The starting design was a helical minibinder of 82 residues that lay with its first and third helices against the target, a CRM domain-containing protein from Actinomycetota.

Target sequence: MSLTGRQIRQLRKIGHHLDPVVIIGKANVGAGTVAQASESLEAHELIKCSVLDTSALTARAAADEVAKSCGAEIVQVIGRRFTLYRRSSRDDIEHIDIS

Starting binder sequence: MRREARRLNRLTQRVVDHPARSEEEYERAMRRLERKIERVRRLLRESGRPNPIAENVIDNAEEGVEIAERRLRRFLEEEANQ

Predicted starting complex, target first:
């Protein structure tokens, strides 16, 4: 399900202060990148990623690739960073309320 | 391992975002970064198993060192030309 504009604005507000937890460098988007993003999304639902100058990808291209590979929604792309959202399947965490 | 990998990524990002303005700052930041790289490498060796996340995080940290070194050198060259 795609996010509404209101949901995206809410997630952007929540994510504003996040530190990047996934870094994309010379290897671009590889299996290690996708695995880390997927694990981080499952734990936190909203994550920030950064793209080093050593990557051939733009931040938008990297966001498209990671989001597609993880089944996540792109919340924001600014500069060399992007934010992804995916609802976690775990019942033992506090889910982000985007209702 | 996951916690240490995330900590290394965070330090890498800080080093890239906040270039050193002196050799002393650079050396201090690199000692800290190298210690965390070695910690993750040690955990990887002790696990005895391939770990694509840890490998990717180490590679990115080493790339961060290269970026930081280049930015310091450029800053010092520009300062010397003033």
């Amino acid at each position: 399900m795609s996010l509404t504009g209101r949901q995206i604005r809410q997630l952007r507000k929540i994510g504003h202060h996040l530190d990047p937890v996934v870094i994309i460098g010379k290897a671009n988007v590889g299996a290690g990148t996708v695995a880390q993003a997927s694990e981080s999304l499952e734990a936190h639902e909203l994550i920030k990623c950064s793209v080093l100058d050593t990557s051939a990808l733009t931040a938008r291209a990297a966001a498209d690739e990671v989001a597609k590979s993880c089944g996540a929604e792109i919340v924001q792309v600014i500069g060399r960073r992007f934010t992804l959202y995916r609802r976690s399947s775990r019942d033992d965490i506090e889910h982000i309320d985007i209702s | 391992m996951r916690r240490e990998a995330r900590r290394l990524n965070r330090l890498t990002q800080r080093v890239v975002d906040h270039p050193a303005r002196s050799e002393e700052e650079y050396e201090r930041a690199m000692r800290r970064l190298e210690r965390k790289i070695e910690r993750v490498r040690r955990l990887l060796r002790e696990s005895g198993r391939p770990n694509p996340i840890a490998e990717n995080v180490i590679d990115n940290a080493e790339e961060g060192v290269e970026i930081a070194e280049r930015r310091l050198r450029r800053f010092l060259e520009e300062e010397a030309n003033q």

On the binder's first helix, N9 and T12 rested against target I23, and N9 hydrogen-bonded to the backbone of target V21. Binder Q13 met target P20 and S50, V16 covered target L52, and R2 and D17 formed salt bridges with target E39 and R81, respectively. On the third helix, I53 sat against a target helix at A35 and Q36, N60 met target I23, and E63 reached the target loops carrying K26 and T54. Further along, I67 touched target L52 and T54, and R71 paired with target D53.

Each trial introduced one or two mutations into the template, meaning the best binder design up to that point. All structures were predicted and all outcomes computed from their interfaces, with nothing measured.

## Trial 1: N60G

The mutation N60G weakened the modelled interaction. Binder N60 had lain against I23, on a target strand, and hydrogen-bonded to its backbone. Glycine has no side chain to do either and also tends to loosen helices. Either effect may have mattered, but the variant could not be placed reliably on the target.

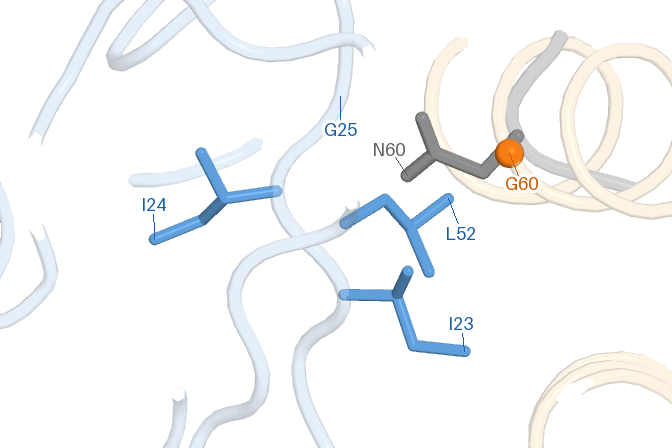
N60G beside target I23, I24, G25 and L52, with the old side chain in gray, the new residue in orange and the target residues in blue. In every panel, a dashed line is a polar contact in that particular model; the text follows the consensus of the predictions, so the two can differ.

## Trial 2: E63W

With E63W, the modelled interaction became much weaker. Binder E63 had fitted against target G25, K26 and T54, forming hydrogen bonds to the K26 backbone and to T54. No dependable binding arrangement emerged for the variant, probably because a bulky indole could not replace a carboxylate as a hydrogen-bond acceptor among these loops.

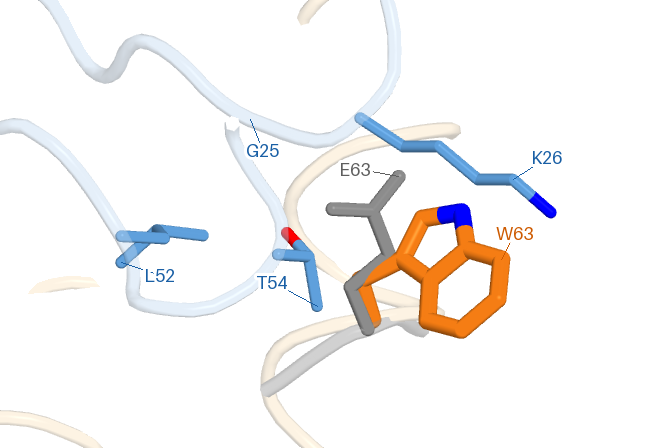
E63W with target G25, K26, L52 and T54.

## Trial 3: I53K and E63Q

Combining I53K with E63Q gave a weaker modelled interaction. Lysine put a charge where isoleucine had covered target A35 and Q36, while glutamine removed the charge from the group bonded to target K26 and T54. The predicted complex was too uncertain to show new contacts, and the loss could not be assigned to either mutation.

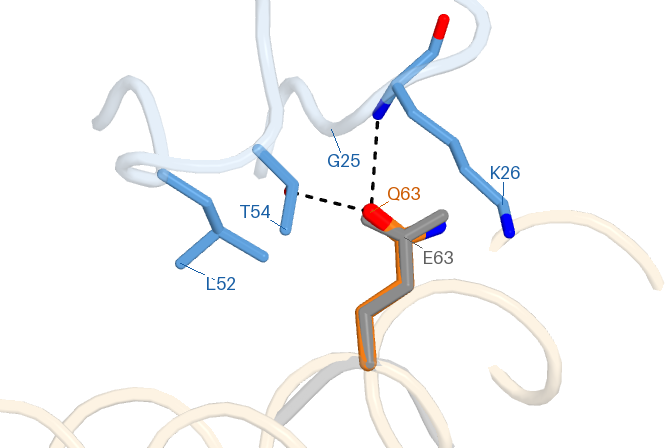
E63Q among target G25, K26, L52 and T54.

## Trial 4: R10E and I53A

The pair R10E and I53A weakened the modelled interaction. Binder R10 had only grazed target D19, though a glutamate there might repel that acid. Alanine at position 53 offered less nonpolar surface to target A35 and Q36. Both explanations remained tentative, since the mutations came together and the binder's placement was unresolved.

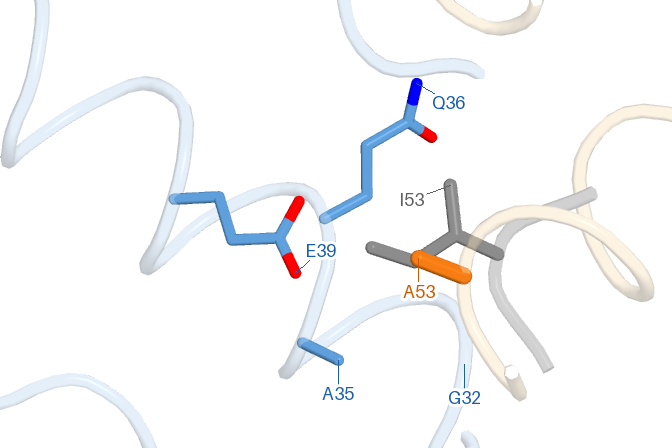
I53A facing target G32, A35, Q36 and E39.

## Trial 5: I53F

When I53F was tried alone, the modelled interaction grew weaker. Phenylalanine kept the position hydrophobic, yet the binder found no well-defined seat. The target's helical surface at A35 and Q36 may suit the compact, branched isoleucine better than a broad, rigid ring.

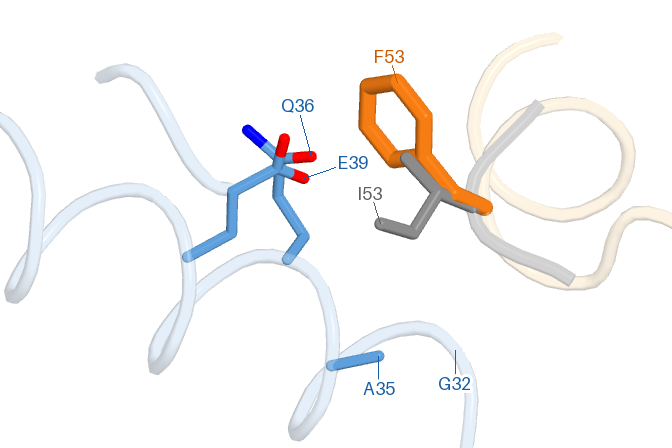
I53F alongside target G32, A35, Q36 and E39.

## Trial 6: Q13L

Q13L made the modelled interaction much stronger. On the first helix, glutamine had touched target P20 and hydrogen-bonded to S50. Leucine gave up that bond but stayed against both residues and also reached target I23, while binder N56 gained a contact with target G32. The likely advantage was that leucine buried a largely nonpolar patch without the cost of stripping water from an amide. This variant became the template.

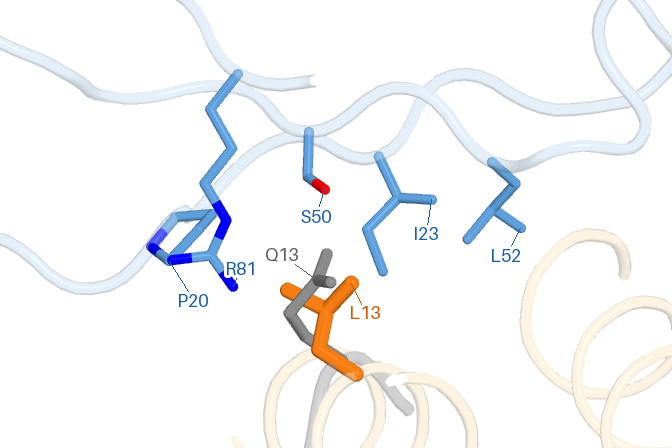
Q13L with target P20, I23, S50, L52 and R81.

## Trial 7: M30I and E69K

Together, M30I and E69K strengthened the modelled interaction, and both were carried forward. Neither position 30, on the second helix, nor position 69, on the third, held a consistent contact with the target before or after. Elsewhere, binder N56 gained a hydrogen bond to target Q36, while binder L13, E63 and I67 lost their packing against target S50, T54 and L52, respectively. These mixed shifts did not explain the gain, and the two mutations were never separated.

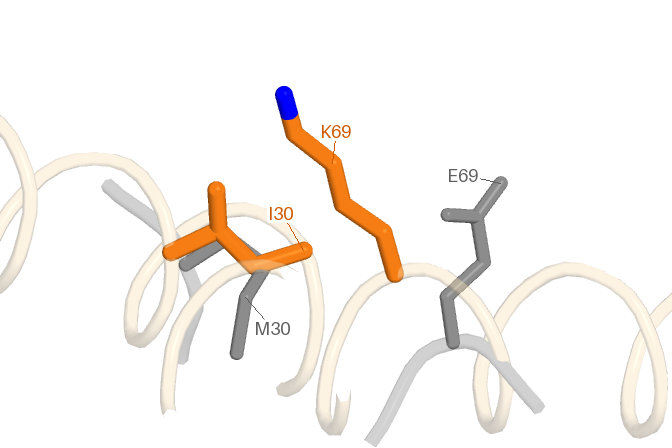
M30I and E69K, with no target residue near enough to be drawn.

## Trial 8: N56Y

After N56Y, the modelled interaction was far weaker. Asparagine on the third helix had touched target G32 and hydrogen-bonded to Q36. Tyrosine lost that bond but lay against target I23, G32 and T33, bonding to T33 and the I23 backbone, and binder R10 gained a salt bridge with target D19. The added contacts did not account for the outcome. One possibility is that making room for the ring strained the fit of the surrounding helix.

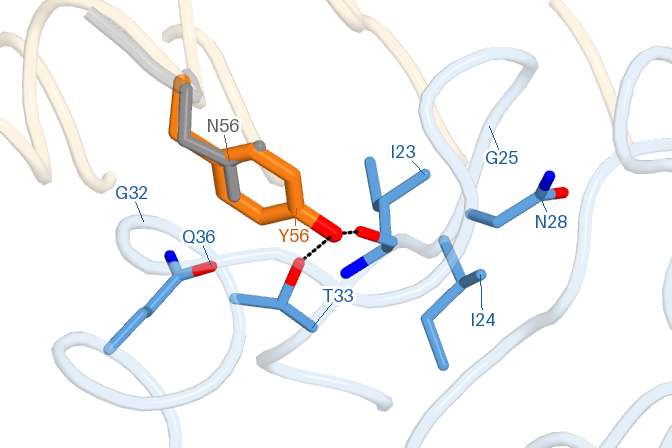
N56Y with nearby target residues, including I23, G32, T33 and Q36.

## Trial 9: P52T

P52T left the modelled interaction about the same. Proline, early in the third helix, had only brushed target G32, whereas threonine settled against the neighbouring A31. This small exchange apparently mattered little, and the template kept its proline.

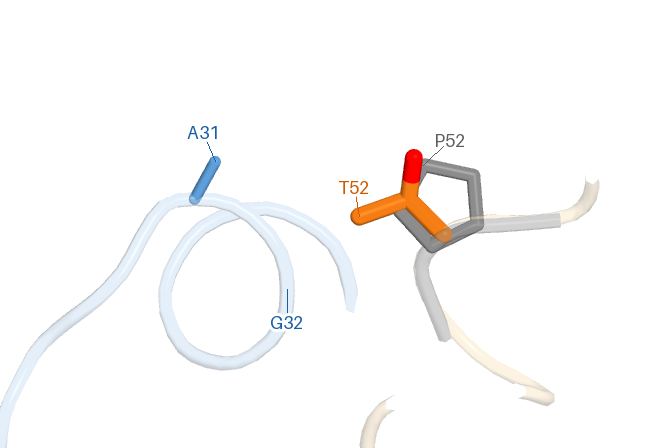
P52T next to target A31 and G32.

## Trial 10: L13S

Introducing L13S greatly weakened the modelled interaction. Serine still touched target P20 but no longer reached I23. Binder T12 also lost I23, and binder I53 and N56 lost the contacts they had in the template with target E39 and G32, respectively. New contacts from binder N9, R10 and N56 to target Q36, D19 and T33, in that order, did not compensate. Like the earlier comparison with glutamine, this suggested that position 13 needed enough nonpolar bulk to span target P20 and I23.

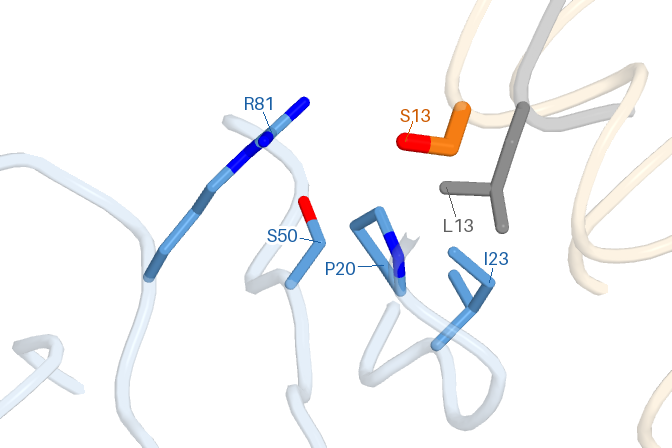
L13S near target P20, I23, S50 and R81.

## Trial 11: R2K and N9Q

With R2K and N9Q, the modelled interaction became much weaker, although both substitutions were chemically conservative. Lysine kept only a marginal contact with target E39 in place of the arginine's salt bridge. Glutamine preserved the asparagine's contacts with target I23 and the V21 backbone and added a hydrogen bond to target Q36. Either the lost ion pair or the longer amide could have been responsible, and this trial alone could not distinguish them.

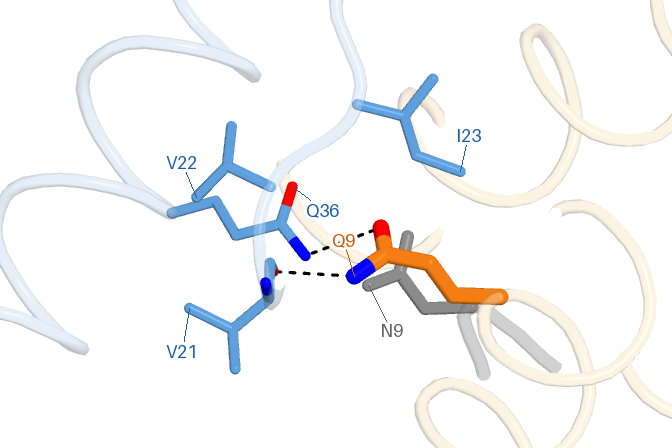
N9Q beside target V21, V22, I23 and Q36.

## Trial 12: R2E

The charge reversal R2E left the modelled interaction essentially unchanged and was not retained. It replaced the salt bridge to target E39 with two negative charges close together, while binder L13 picked up a contact with target V21. The bridge therefore seemed dispensable, as ion pairs exposed to water often are. By inference, N9Q was the likelier cause of the preceding loss, though it was never tested alone.

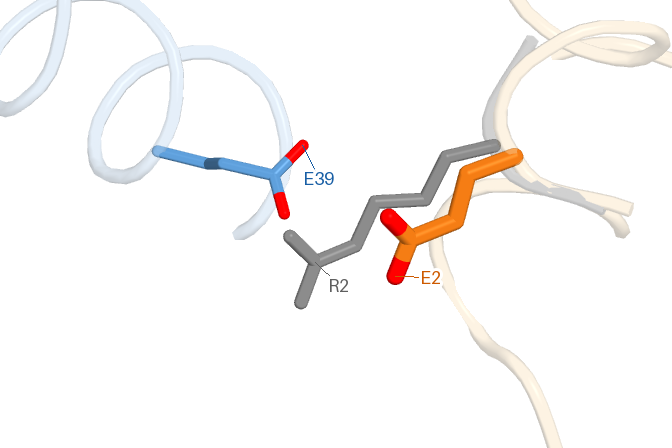
R2E opposite target E39.

## Trial 13: I53N

I53N produced a far weaker modelled interaction. Isoleucine had spanned A35, Q36 and E39 on the target helix, whereas asparagine contacted only Q36, to which it hydrogen-bonded. The two side chains are broadly similar in size, so the result suggested that a polar bond was a poor substitute for nonpolar coverage here.

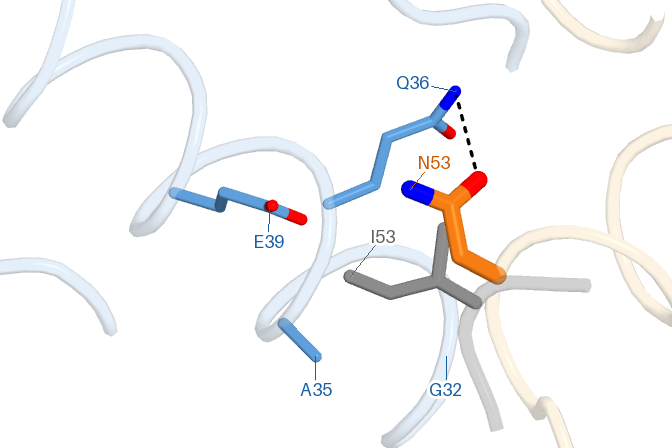
I53N with target G32, A35, Q36 and E39.

## Trial 14: R70K

R70K made no appreciable difference to the modelled interaction. Arginine on the third helix had scarcely reached target T54, and lysine made no lasting contact. With the charge conserved, there was probably little to lose, and the template stayed as it was.

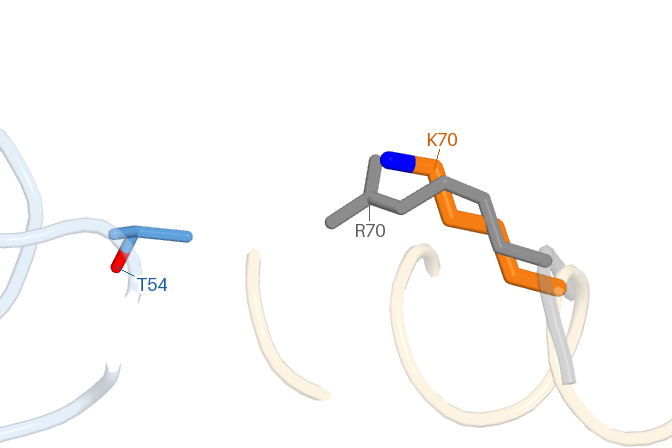
R70K and target T54.

## Trial 15: N56S

Under N56S, the modelled interaction held roughly steady. Serine kept the contact with target G32 but dropped the hydrogen bond to Q36, implying that this bond contributed little. Set beside the tyrosine result, this suggested that modest size mattered more at position 56 than additional bonds. The template retained asparagine.

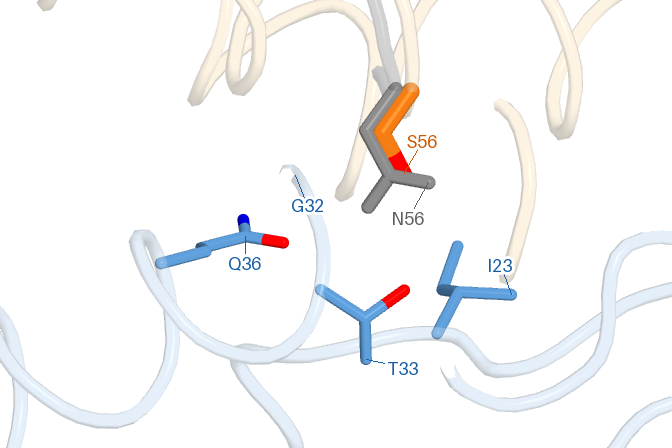
N56S among target I23, G32, T33 and Q36.

## Trial 16: N9T

The mutation N9T strengthened the modelled interaction and entered the template. Asparagine had touched target I23 and hydrogen-bonded to the V21 backbone. Threonine lost the bond and nestled against both residues, while binder V16 lost its contact with target L52. A short, branched side chain bearing a methyl group plausibly matched this nonpolar surface better than either asparagine or glutamine.

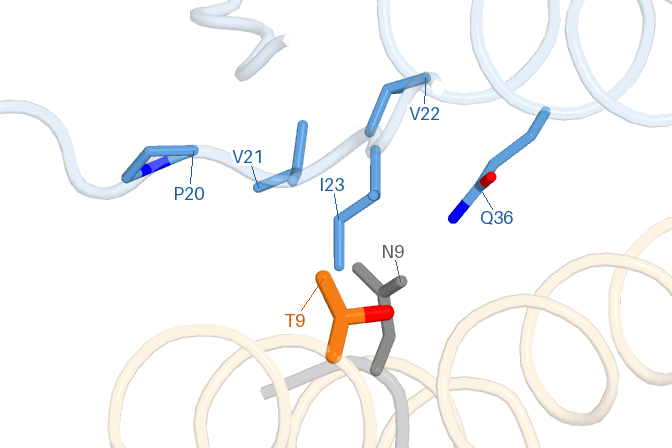
N9T with target P20, V21, V22, I23 and Q36.

## Trial 17: P52T

Repeated on the template that now carried T9, P52T left the modelled interaction much as it was. Proline had skimmed target G32, and threonine made only glancing contact with A31 and G32. The position again appeared peripheral, and the mutation was not kept.

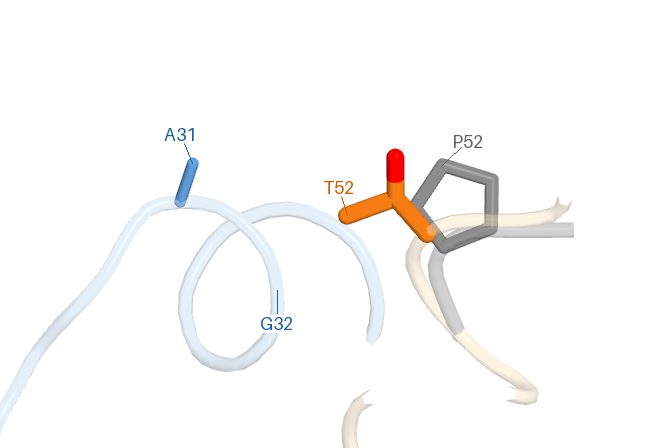
P52T alongside target A31 and G32.

## The resulting design and the target's preferences

The best design of the series was that of trial 16, which carried N9T, Q13L, M30I and E69K. Its modelled interaction was much stronger than that of the starting design, and its interface was predicted with confidence.

Final binder sequence: MRREARRLTRLTLRVVDHPARSEEEYERAIRRLERKIERVRRLLRESGRPNPIAENVIDNAEEGVEIAKRRLRRFLEEEANQ

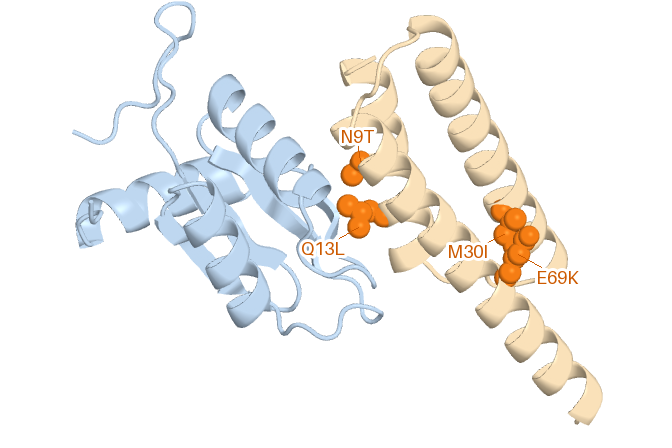
The whole final complex, with the target in pale blue, the binder in pale orange and the side chains changed by N9T, Q13L, M30I and E69K as orange spheres.

The predictions favored a binder that gathered nonpolar surface around target I23. On the first helix, this meant a compact threonine at position 9 against target V21 and I23, and a leucine at position 13 across target P20, I23 and S50, with binder T12 alongside. On the third helix, isoleucine at position 53 suited target A35, Q36 and E39 better than an aromatic or an amide side chain. Lysine and alanine there also fared worse, though only in double mutants.

Polar side chains were favored at binder N60 and E63, which hydrogen-bonded to the target backbone at I23 and K26, respectively, although each was tested alone against just one drastic replacement. Binder D17 and I67 remained against target R81 and T54 but were never varied. Positions 2, 52 and 70 tolerated the single mutations tried, and I30 and K69 helped as a pair without steady contact with the target.

The predictions argued against glutamine or serine at position 13, glycine at 60, large rings at 53, 56 or 63 and, less certainly, glutamine at 9. Extra hydrogen bonds were no guarantee of a stronger modelled interaction. What the models favored was closely fitting aliphatic side chains at 13 and 53, small ones at 9 and 56, and polar partners for the target backbone at 60 and 63.